Client: My target is a cytochrome c domain-containing protein from Terriglobia: MRLWHLTLPVLAAGLLYGQPQKPVEGGETIYRQRCGGCHGLDGKAQTAIGKKEGMRDLTSADVQKESDTQLTRTIANGRGRMPAYEMILGDERIKAVVGYIREMKQ

My starting design is an 82-residue minibinder: MRERYRREAVEALDKLEAVYRDPGATKERREEALAEFIEAYQNYLFMSRPGVDGSEVNKIFKRTRKLPPEEQLEELRRLVEQ

Modelled complex:
Amino acid sequence: MRLWHLTLPVLAAGLLYGQPQKPVEGGETIYRQRCGGCHGLDGKAQTAIGKKEGMRDLTSADVQKESDTQLTRTIANGRGRMPAYEMILGDERIKAVVGYIREMKQ
Amino acid sequence: MRERYRREAVEALDKLEAVYRDPGATKERREEALAEFIEAYQNYLFMSRPGVDGSEVNKIFKRTRKLPPEEQLEELRRLVEQ
């Protein structure tokens, strides 16, 4: 029987680039639905709630320098006046939101 | 405090209870109903109480989720009605 085409090198290359470089399905939609009210659709937290509650400017260097793991943990666990999302969204959707936030950098 | 937020949390809890007691409900359906309740309750809680910390609320839900379903419903009802 054939060897399954020996594409192992291709799989290794896929692992190297880390997969979630772009918002996965739903990242922008989830952000608009659940995050934009406080952080703004542009991520700058210039909304009334964002200013009152001291929400972070997601486009800032301080936020954007944090690792994907750090951002994911913060969204999952909640922080101060930001609610926790791990039981609302689950890990995959939170990672999708982080991917979308990375696009705000520019 | 907006009465709409409390009403939405109560409605989500009633739906969650119906799903938990439906012998035909899938695990996915139960998880979705719980997520909808948690979101509605957090909206209500953050709107109505100034000192709420999201990470502390998350700990409550993570602990509550480990209980048997009927005990989960009792605890969640207590939280909404406090």
């Amino acid at each position: 029987m054939r060897l399954w085409h020996l594409t192992l090198p291709v799989l290794a290359a896929g692992l190297l680039y880390g997969q979630p470089q772009k918002p996965v399905e739903g990242g922008e939609t989830i952000y608009r639905q659940r995050c934009g009210g406080c952080h703004g659709l542009d991520g700058k937290a210039q909304t009334a709630i964002g200013k009152k509650e001291g929400m972070r400017d997601l486009t800032s260097a301080d936020v954007q320098k944090e690792s994907d793991t750090q951002l994911t943990r913060t969204i999952a666990n909640g922080r101060g006046r930001m609610p926790a999302y791990e039981m609302i969204l689950g890990d995959e959707r939170i990672k999708a939101v982080v991917g979308y936030i990375r696009e705000m950098k520019q | 405090m907006r009465e709409r937020y409390r009403r939405e949390a109560v409605e989500a809890l009633d739906k969650l209870e119906a799903v938990y007691r439906d012998p035909g409900a899938t695990k996915e359906r139960r998880e979705e109903a719980l997520a909808e309740f948690i979101e509605a309750y957090q909206n209500y809680l953050f709107m109505s109480r100034p000192g709420v910390d999201g990470s502390e609320v998350n700990k409550i839900f993570k602990r509550t989720r480990k209980l048997p379903p009927e005990e989960q419903l009792e605890e969640l009802r207590r939280l909404v009605e406090q």

How does it sit on the target?

Consultant: It uses its second and third helices and the loop between them. Binder Ala35, Ile38, Phe61 and Arg65 gather around target Met87 and Ile88. Binder Gln42, Phe46, Arg49 and Gly54 hydrogen-bond to the target loop running from Gly80 to Ala84. Salt bridges join binder Glu39 to target Arg34 and binder Lys62 to target Glu86. All structures and outcomes here are computed predictions about the interface, not measurements.

Client: Binder Glu39 pairs with target Arg34 and touches Ile88, while binder Phe46 lies against target Arg81 and Pro83. Would changing glutamate 39 to histidine and phenylalanine 46 to leucine leave binding unaffected?

Consultant: No, predicted binding drops sharply, so the starting design remains our baseline. His39 trades the salt bridge for a hydrogen bond, and Leu46 keeps target Arg81 but loses Pro83. Other contacts shift, with binder Glu36 now pairing with target Arg34. Losing the aromatic ring may be the main cost, but the mutations come together.

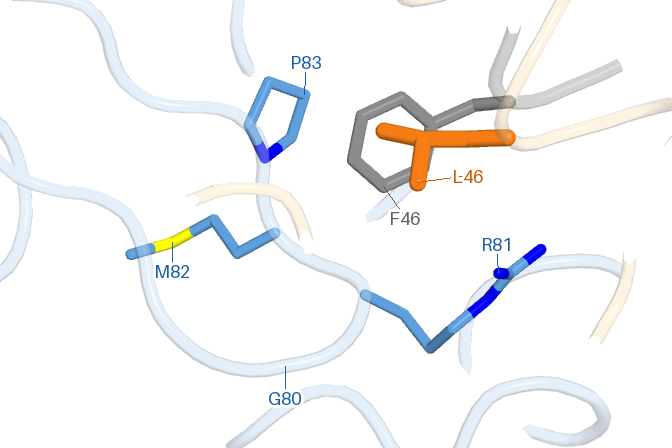
Phenylalanine 46 to leucine beside target Gly80 to Pro83, with the old side chain gray, the new one orange and target residues blue. Each close-up shows one of several predicted models, with close polar atoms joined by dashes; the description keeps to bonds found in a majority of the models.

Client: Binder Asn58 touches target Ala84 and hydrogen-bonds to Glu86, and binder Phe61 rests on target Met87. Do asparagine 58 to histidine and phenylalanine 61 to leucine improve binding?

Consultant: Yes, predicted binding goes up, and both join the baseline. His58 keeps those contacts and also reaches target Asn77 and Met87, while Leu61 still meets Met87. A polar ring plausibly covers more surface without giving up the hydrogen bond, though neither mutation can be credited alone.

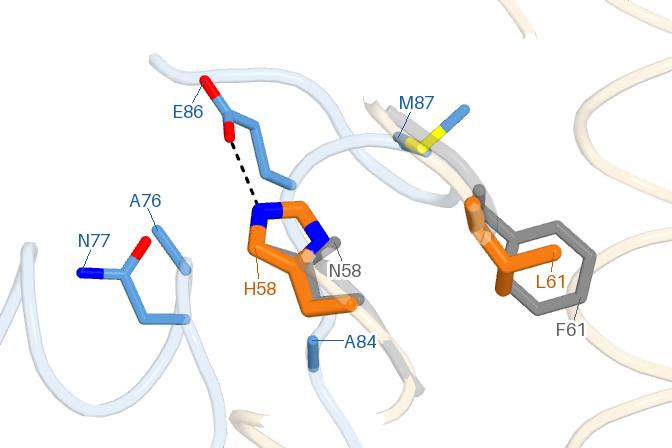
Asparagine 58 to histidine and phenylalanine 61 to leucine, with target Asn77, Ala84, Glu86 and Met87.

Client: Binder Met1, at the chain's tip, makes no lasting target contact. How would methionine 1 to serine change the interaction?

Consultant: It is predicted to strengthen it, so Ser1 is carried forward. Serine makes no lasting contact either, leaving the gain unexplained.

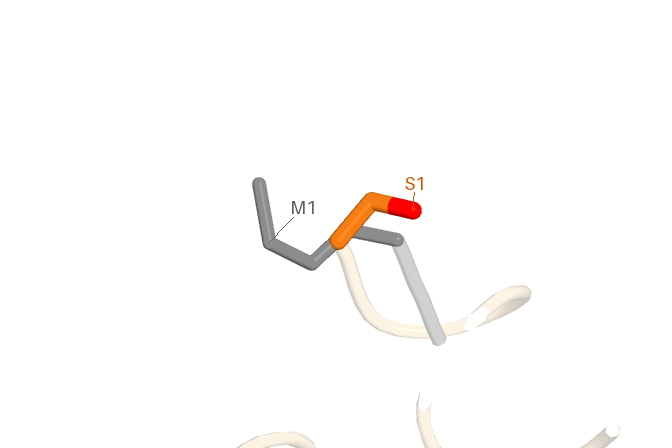
Methionine 1 to serine, with no target residue close enough to draw.

Client: I'm thinking about arginine 21 to lysine, in the binder's first helix, where the arginine doesn't engage the target. Worth it?

Consultant: Not for binding; little change is expected, and the baseline stays. Lysine keeps the positive charge and likewise stays off the interface.

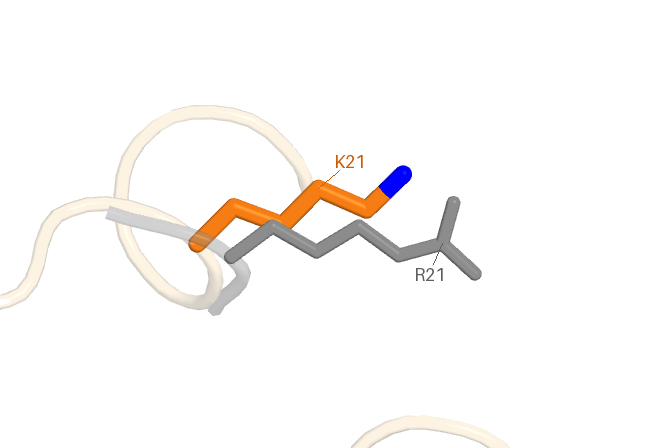
Arginine 21 to lysine, with no target residue nearby.

Client: Binder Gln42 touches target Pro83 and hydrogen-bonds to the Ala84 backbone. Binder Phe46 now lies along target Arg81, Met82 and Pro83. Is it true that glutamine 42 to glutamate with phenylalanine 46 to asparagine leaves binding unaffected?

Consultant: No, predicted binding falls steeply, and the baseline holds. This design cannot be placed reliably on the target, so its contacts are unknown. Glutamate lacks glutamine's hydrogen-bond donor, and asparagine lacks phenylalanine's broad nonpolar face. Either loss could loosen the hold on the target loop.

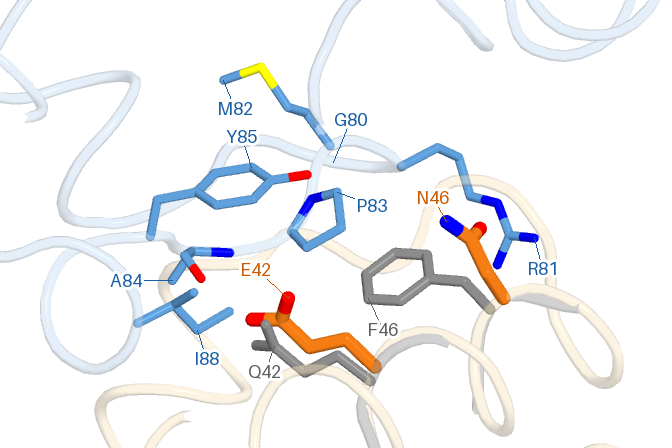
Glutamine 42 to glutamate and phenylalanine 46 to asparagine, laid onto the earlier design's pose beside target Gly80 to Tyr85 and Ile88.

Client: In the binder's second helix, Ile38 sits against target Met87 and Ile88, while Met47 has no consistent partner. Do isoleucine 38 to leucine and methionine 47 to glutamate make it bind better?

Consultant: No, it is predicted to bind worse, so neither is kept. Leu38 retains target Met87 but loses Ile88, and Glu47 finds no partner. Moving the side chain's branch outward may spoil the fit, although the new charge could also contribute.

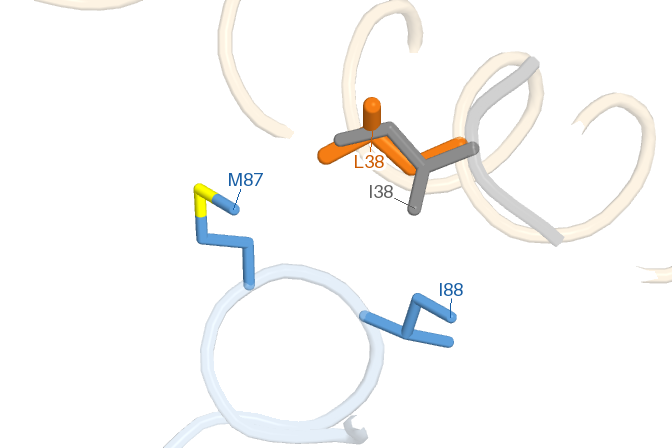
Isoleucine 38 to leucine, with target Met87 and Ile88.

Client: How would isoleucine 38 to valine, on its own, change the interaction at that same Met87 and Ile88 patch?

Consultant: It likely wouldn't change predicted binding, and Ile38 stays. Valine touches both target residues. Like isoleucine, it branches at the first side-chain carbon, suggesting that shape matters more here than size.

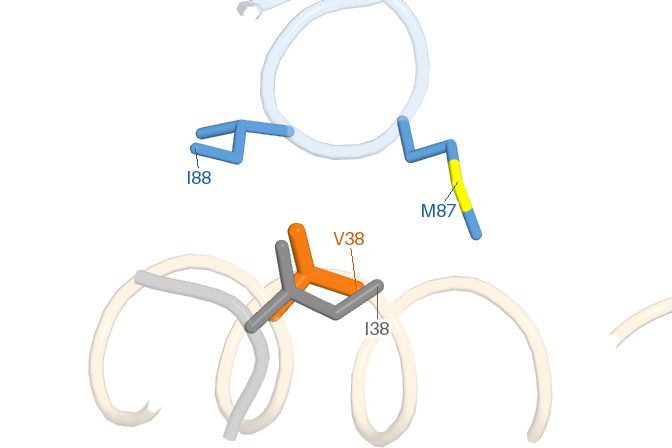
Isoleucine 38 to valine, with target Met87 and Ile88.

Client: Gly54, in the binder's third helix, makes a backbone-to-backbone hydrogen bond with target Gly80. Is glycine 54 to phenylalanine worth it?

Consultant: Probably, yes. A gain in binding is predicted, and this becomes the baseline. Phe54 keeps the bond and adds contact with target Arg81, Met82 and Pro83, apparently covering surface that glycine cannot. Its neighbours adjust: binder Phe46 leaves target Pro83 and meets target Glu53, binder Val52 touches target Arg81, and binder Asp53 hydrogen-bonds to the target Gly80 backbone.

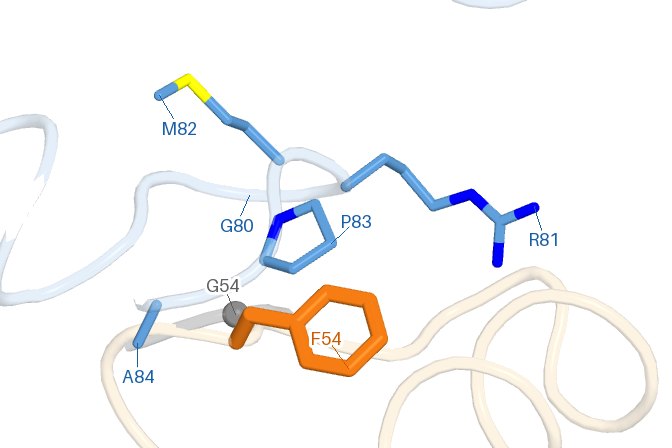
Glycine 54 to phenylalanine, with target Gly80 to Ala84.

Client: Leu45, in the binder's second helix, only grazes target Arg81. Would leucine 45 to glutamate leave binding unaffected?

Consultant: Yes, essentially unaffected in the prediction, so the baseline stands. Glu45 also just brushes the arginine. Opposite charges probably offer little when they meet so loosely.

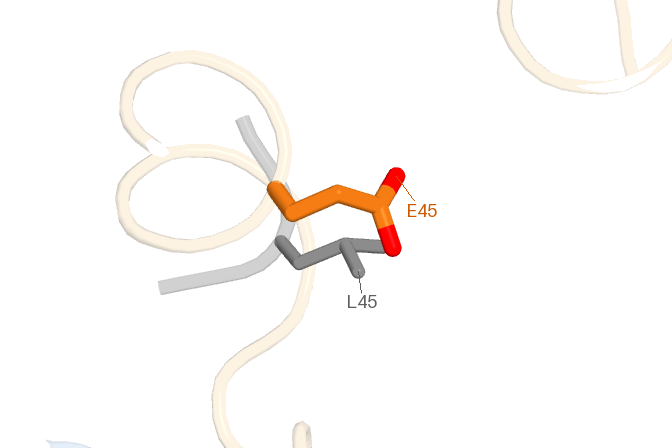
Leucine 45 to glutamate, with no target residue close enough to draw.

Client: Binder His58 touches target Asn77, Ala84, Glu86 and Met87, with a hydrogen bond to Glu86. Does histidine 58 to tyrosine improve binding?

Consultant: No, predicted binding stays about the same, and His58 remains. Tyrosine reproduces those contacts, though binder Lys62 loses its salt bridge to target Glu86. Either hydrogen-bonding ring seems to suit this position.

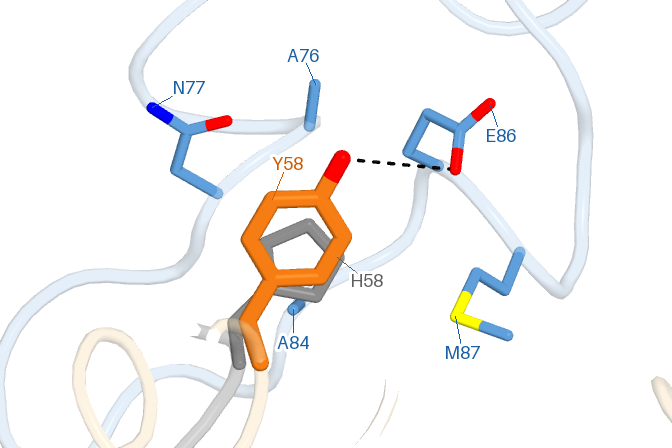
Histidine 58 to tyrosine, with target Asn77, Ala84, Glu86 and Met87.

Client: Arg65, in the binder's third helix, leans on target Met87. How would arginine 65 to alanine change the interaction?

Consultant: It is expected to make little difference, so the baseline is unchanged. Ala65 scarcely reaches target Met87, but binder Lys62 now touches it. The arginine's contact may be minor, or the lysine may compensate.

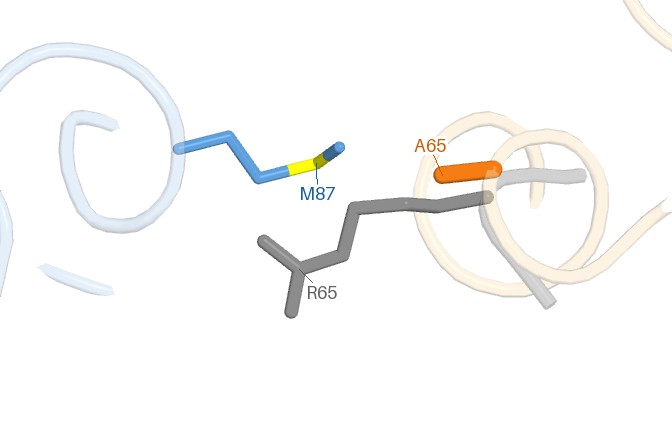
Arginine 65 to alanine, with target Met87.

Client: Binder loop residue Asp53 hydrogen-bonds to the target Gly80 backbone, and binder Arg65 still meets target Met87. I'm considering aspartate 53 to glutamate with arginine 65 to glutamine. Worth it?

Consultant: Not for binding; no real change is expected, and neither is adopted. The binder's new Glu53 keeps the bond and also rests against Gly80, while Gln65 maintains the Met87 contact. Both appear to do the same jobs as before.

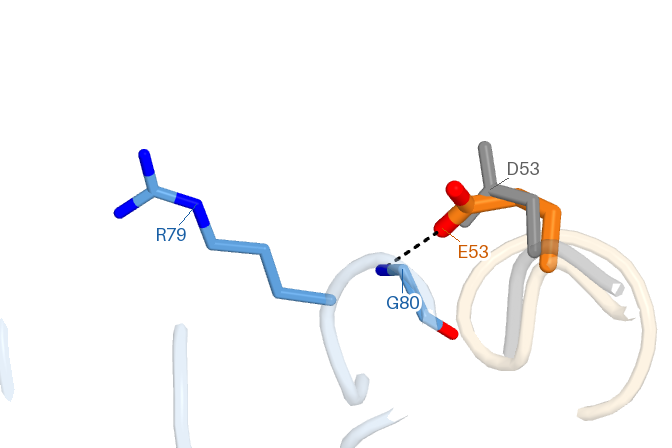
Aspartate 53 to glutamate, with target Arg79 and Gly80.

Client: Pro50, in the same binder loop, hydrogen-bonds through its backbone to target Arg81. Is it true that proline 50 to methionine would leave binding unaffected?

Consultant: Yes, modelled binding is essentially unaffected, and Pro50 stays. Methionine makes the same bond, presumably because a backbone contact depends little on this side chain.

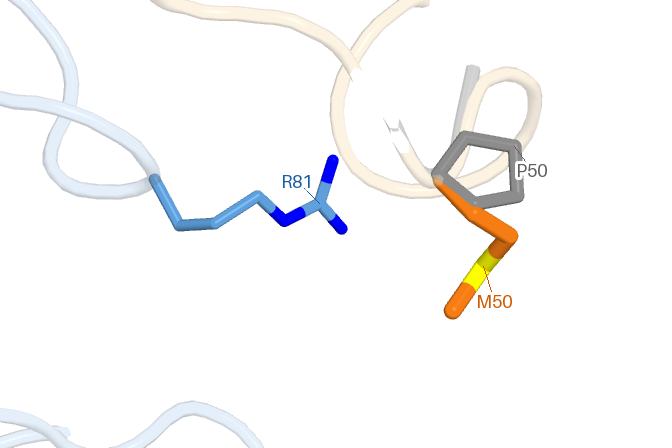
Proline 50 to methionine, with target Arg81.

Client: With Phe54 now in the baseline, binder Ile38 still touches target Met87 and Ile88. Does isoleucine 38 to valine improve binding in this setting?

Consultant: No, predicted binding again stays about the same, so isoleucine is retained. Valine preserves both contacts, which supports the idea that isoleucine's extra carbon is dispensable.

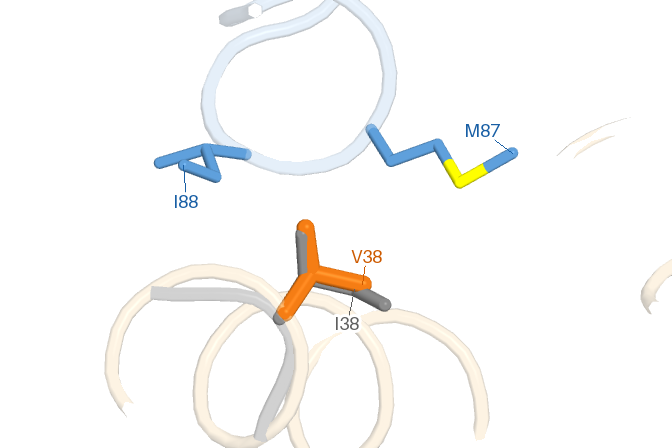
Isoleucine 38 to valine, beside target Met87 and Ile88.

Client: Binder Glu39 forms a salt bridge with target Arg34 and touches Ile88. How would glutamate 39 to aspartate change the interaction?

Consultant: It likely wouldn't, by the prediction, and Glu39 stays. Aspartate keeps both contacts, perhaps because the long, flexible arginine can accommodate a shorter acid.

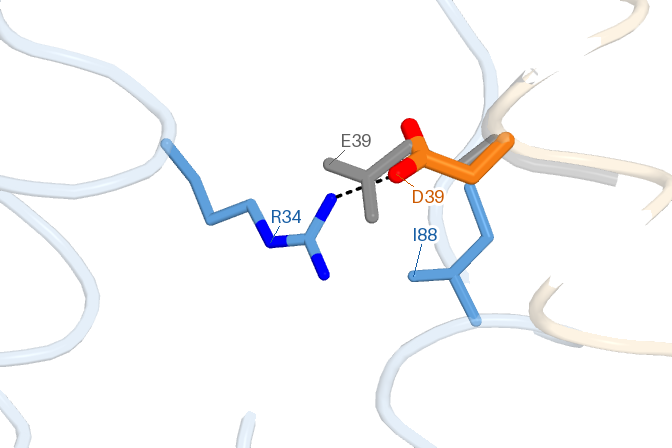
Glutamate 39 to aspartate, with target Arg34 and Ile88.

Client: Tyr5, in the binder's first helix, has no persistent target contact. Is tyrosine 5 to alanine worth making?

Consultant: Not for binding; no change is expected, and the baseline keeps tyrosine. Alanine is also clear of the target, so removing the ring probably takes nothing from the interface.

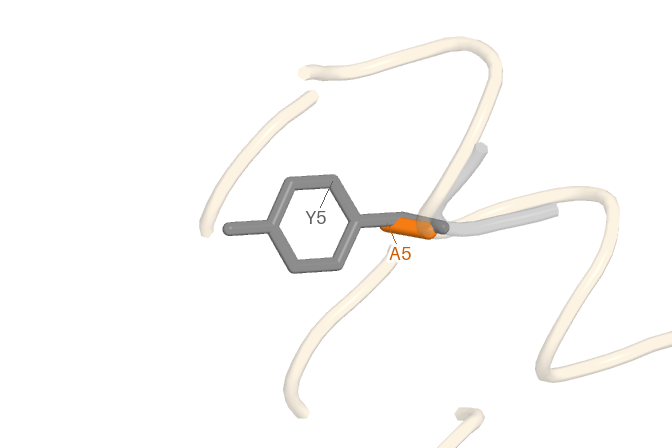
Tyrosine 5 to alanine, with no target residue nearby.

Client: Binder Glu39 still meets target Arg34 and Ile88, and binder Leu61 rests on target Met87. Would glutamate 39 to asparagine with leucine 61 to valine leave binding unaffected?

Consultant: Yes, predicted binding is essentially unaffected, and the baseline holds. Asn39 hydrogen-bonds to target Arg34 and still touches Ile88. Val61 keeps target Met87, though binder Arg65 loses it. A neutral hydrogen bond seems able to replace the salt bridge, which points toward position 46 in the earlier drop with His39 and Leu46, without proving it.

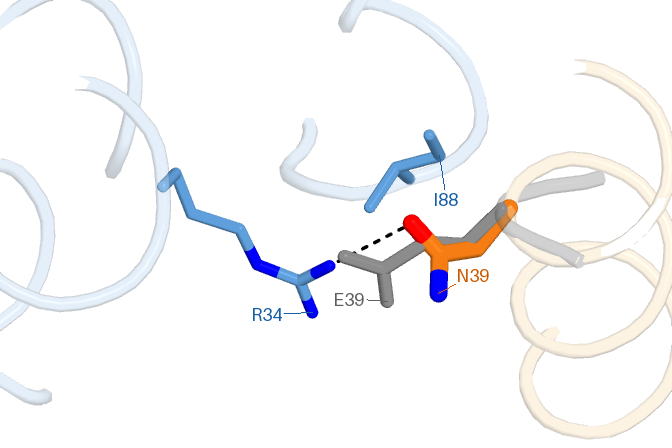
Glutamate 39 to asparagine, with target Arg34 and Ile88.

Client: Which design comes out best overall?

Consultant: The one carrying methionine 1 to serine, glycine 54 to phenylalanine, asparagine 58 to histidine and phenylalanine 61 to leucine: SRERYRREAVEALDKLEAVYRDPGATKERREEALAEFIEAYQNYLFMSRPGVDFSEVHKILKRTRKLPPEEQLEELRRLVEQ

Its predicted binding is far better than the starting design's, and its interface is modelled with confidence.

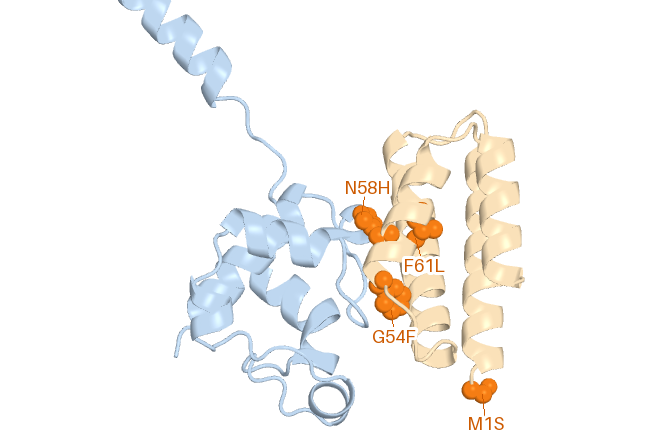
The whole final complex, with the target pale blue, the binder pale orange and side chains that differ from the start as orange spheres.

Client: So what does this target want from a binder?

Consultant: The predictions favor covering the target's Gly80 to Ala84 loop with aromatic side chains while hydrogen-bonding to its backbone. Binder Phe54 is the clearest case, since its gain comes from a single mutation. Phe46 sits alongside, against target Ile49, Glu53 and Arg81, while binder Gln42 and the loop from Arg49 to Asp53 supply hydrogen bonds.

At target Met87 and Ile88, they favor nonpolar partners: binder Ala35, isoleucine or valine at 38, and leucine at 61, where valine also appears tolerated. Binder position 58 suits histidine or tyrosine, rings that reach target Asn77 while bonding to Glu86. Position 39 accepts either acid or, apparently, asparagine opposite target Arg34. Binder positions 45, 50 and 65 look permissive.

They disfavor replacing Phe46 with a smaller residue alongside His39 or Glu42, and combining Leu38 with Glu47. Those losses all come from paired mutations, so the cautious choice is to keep Phe46, Gln42 and an isoleucine or valine at 38.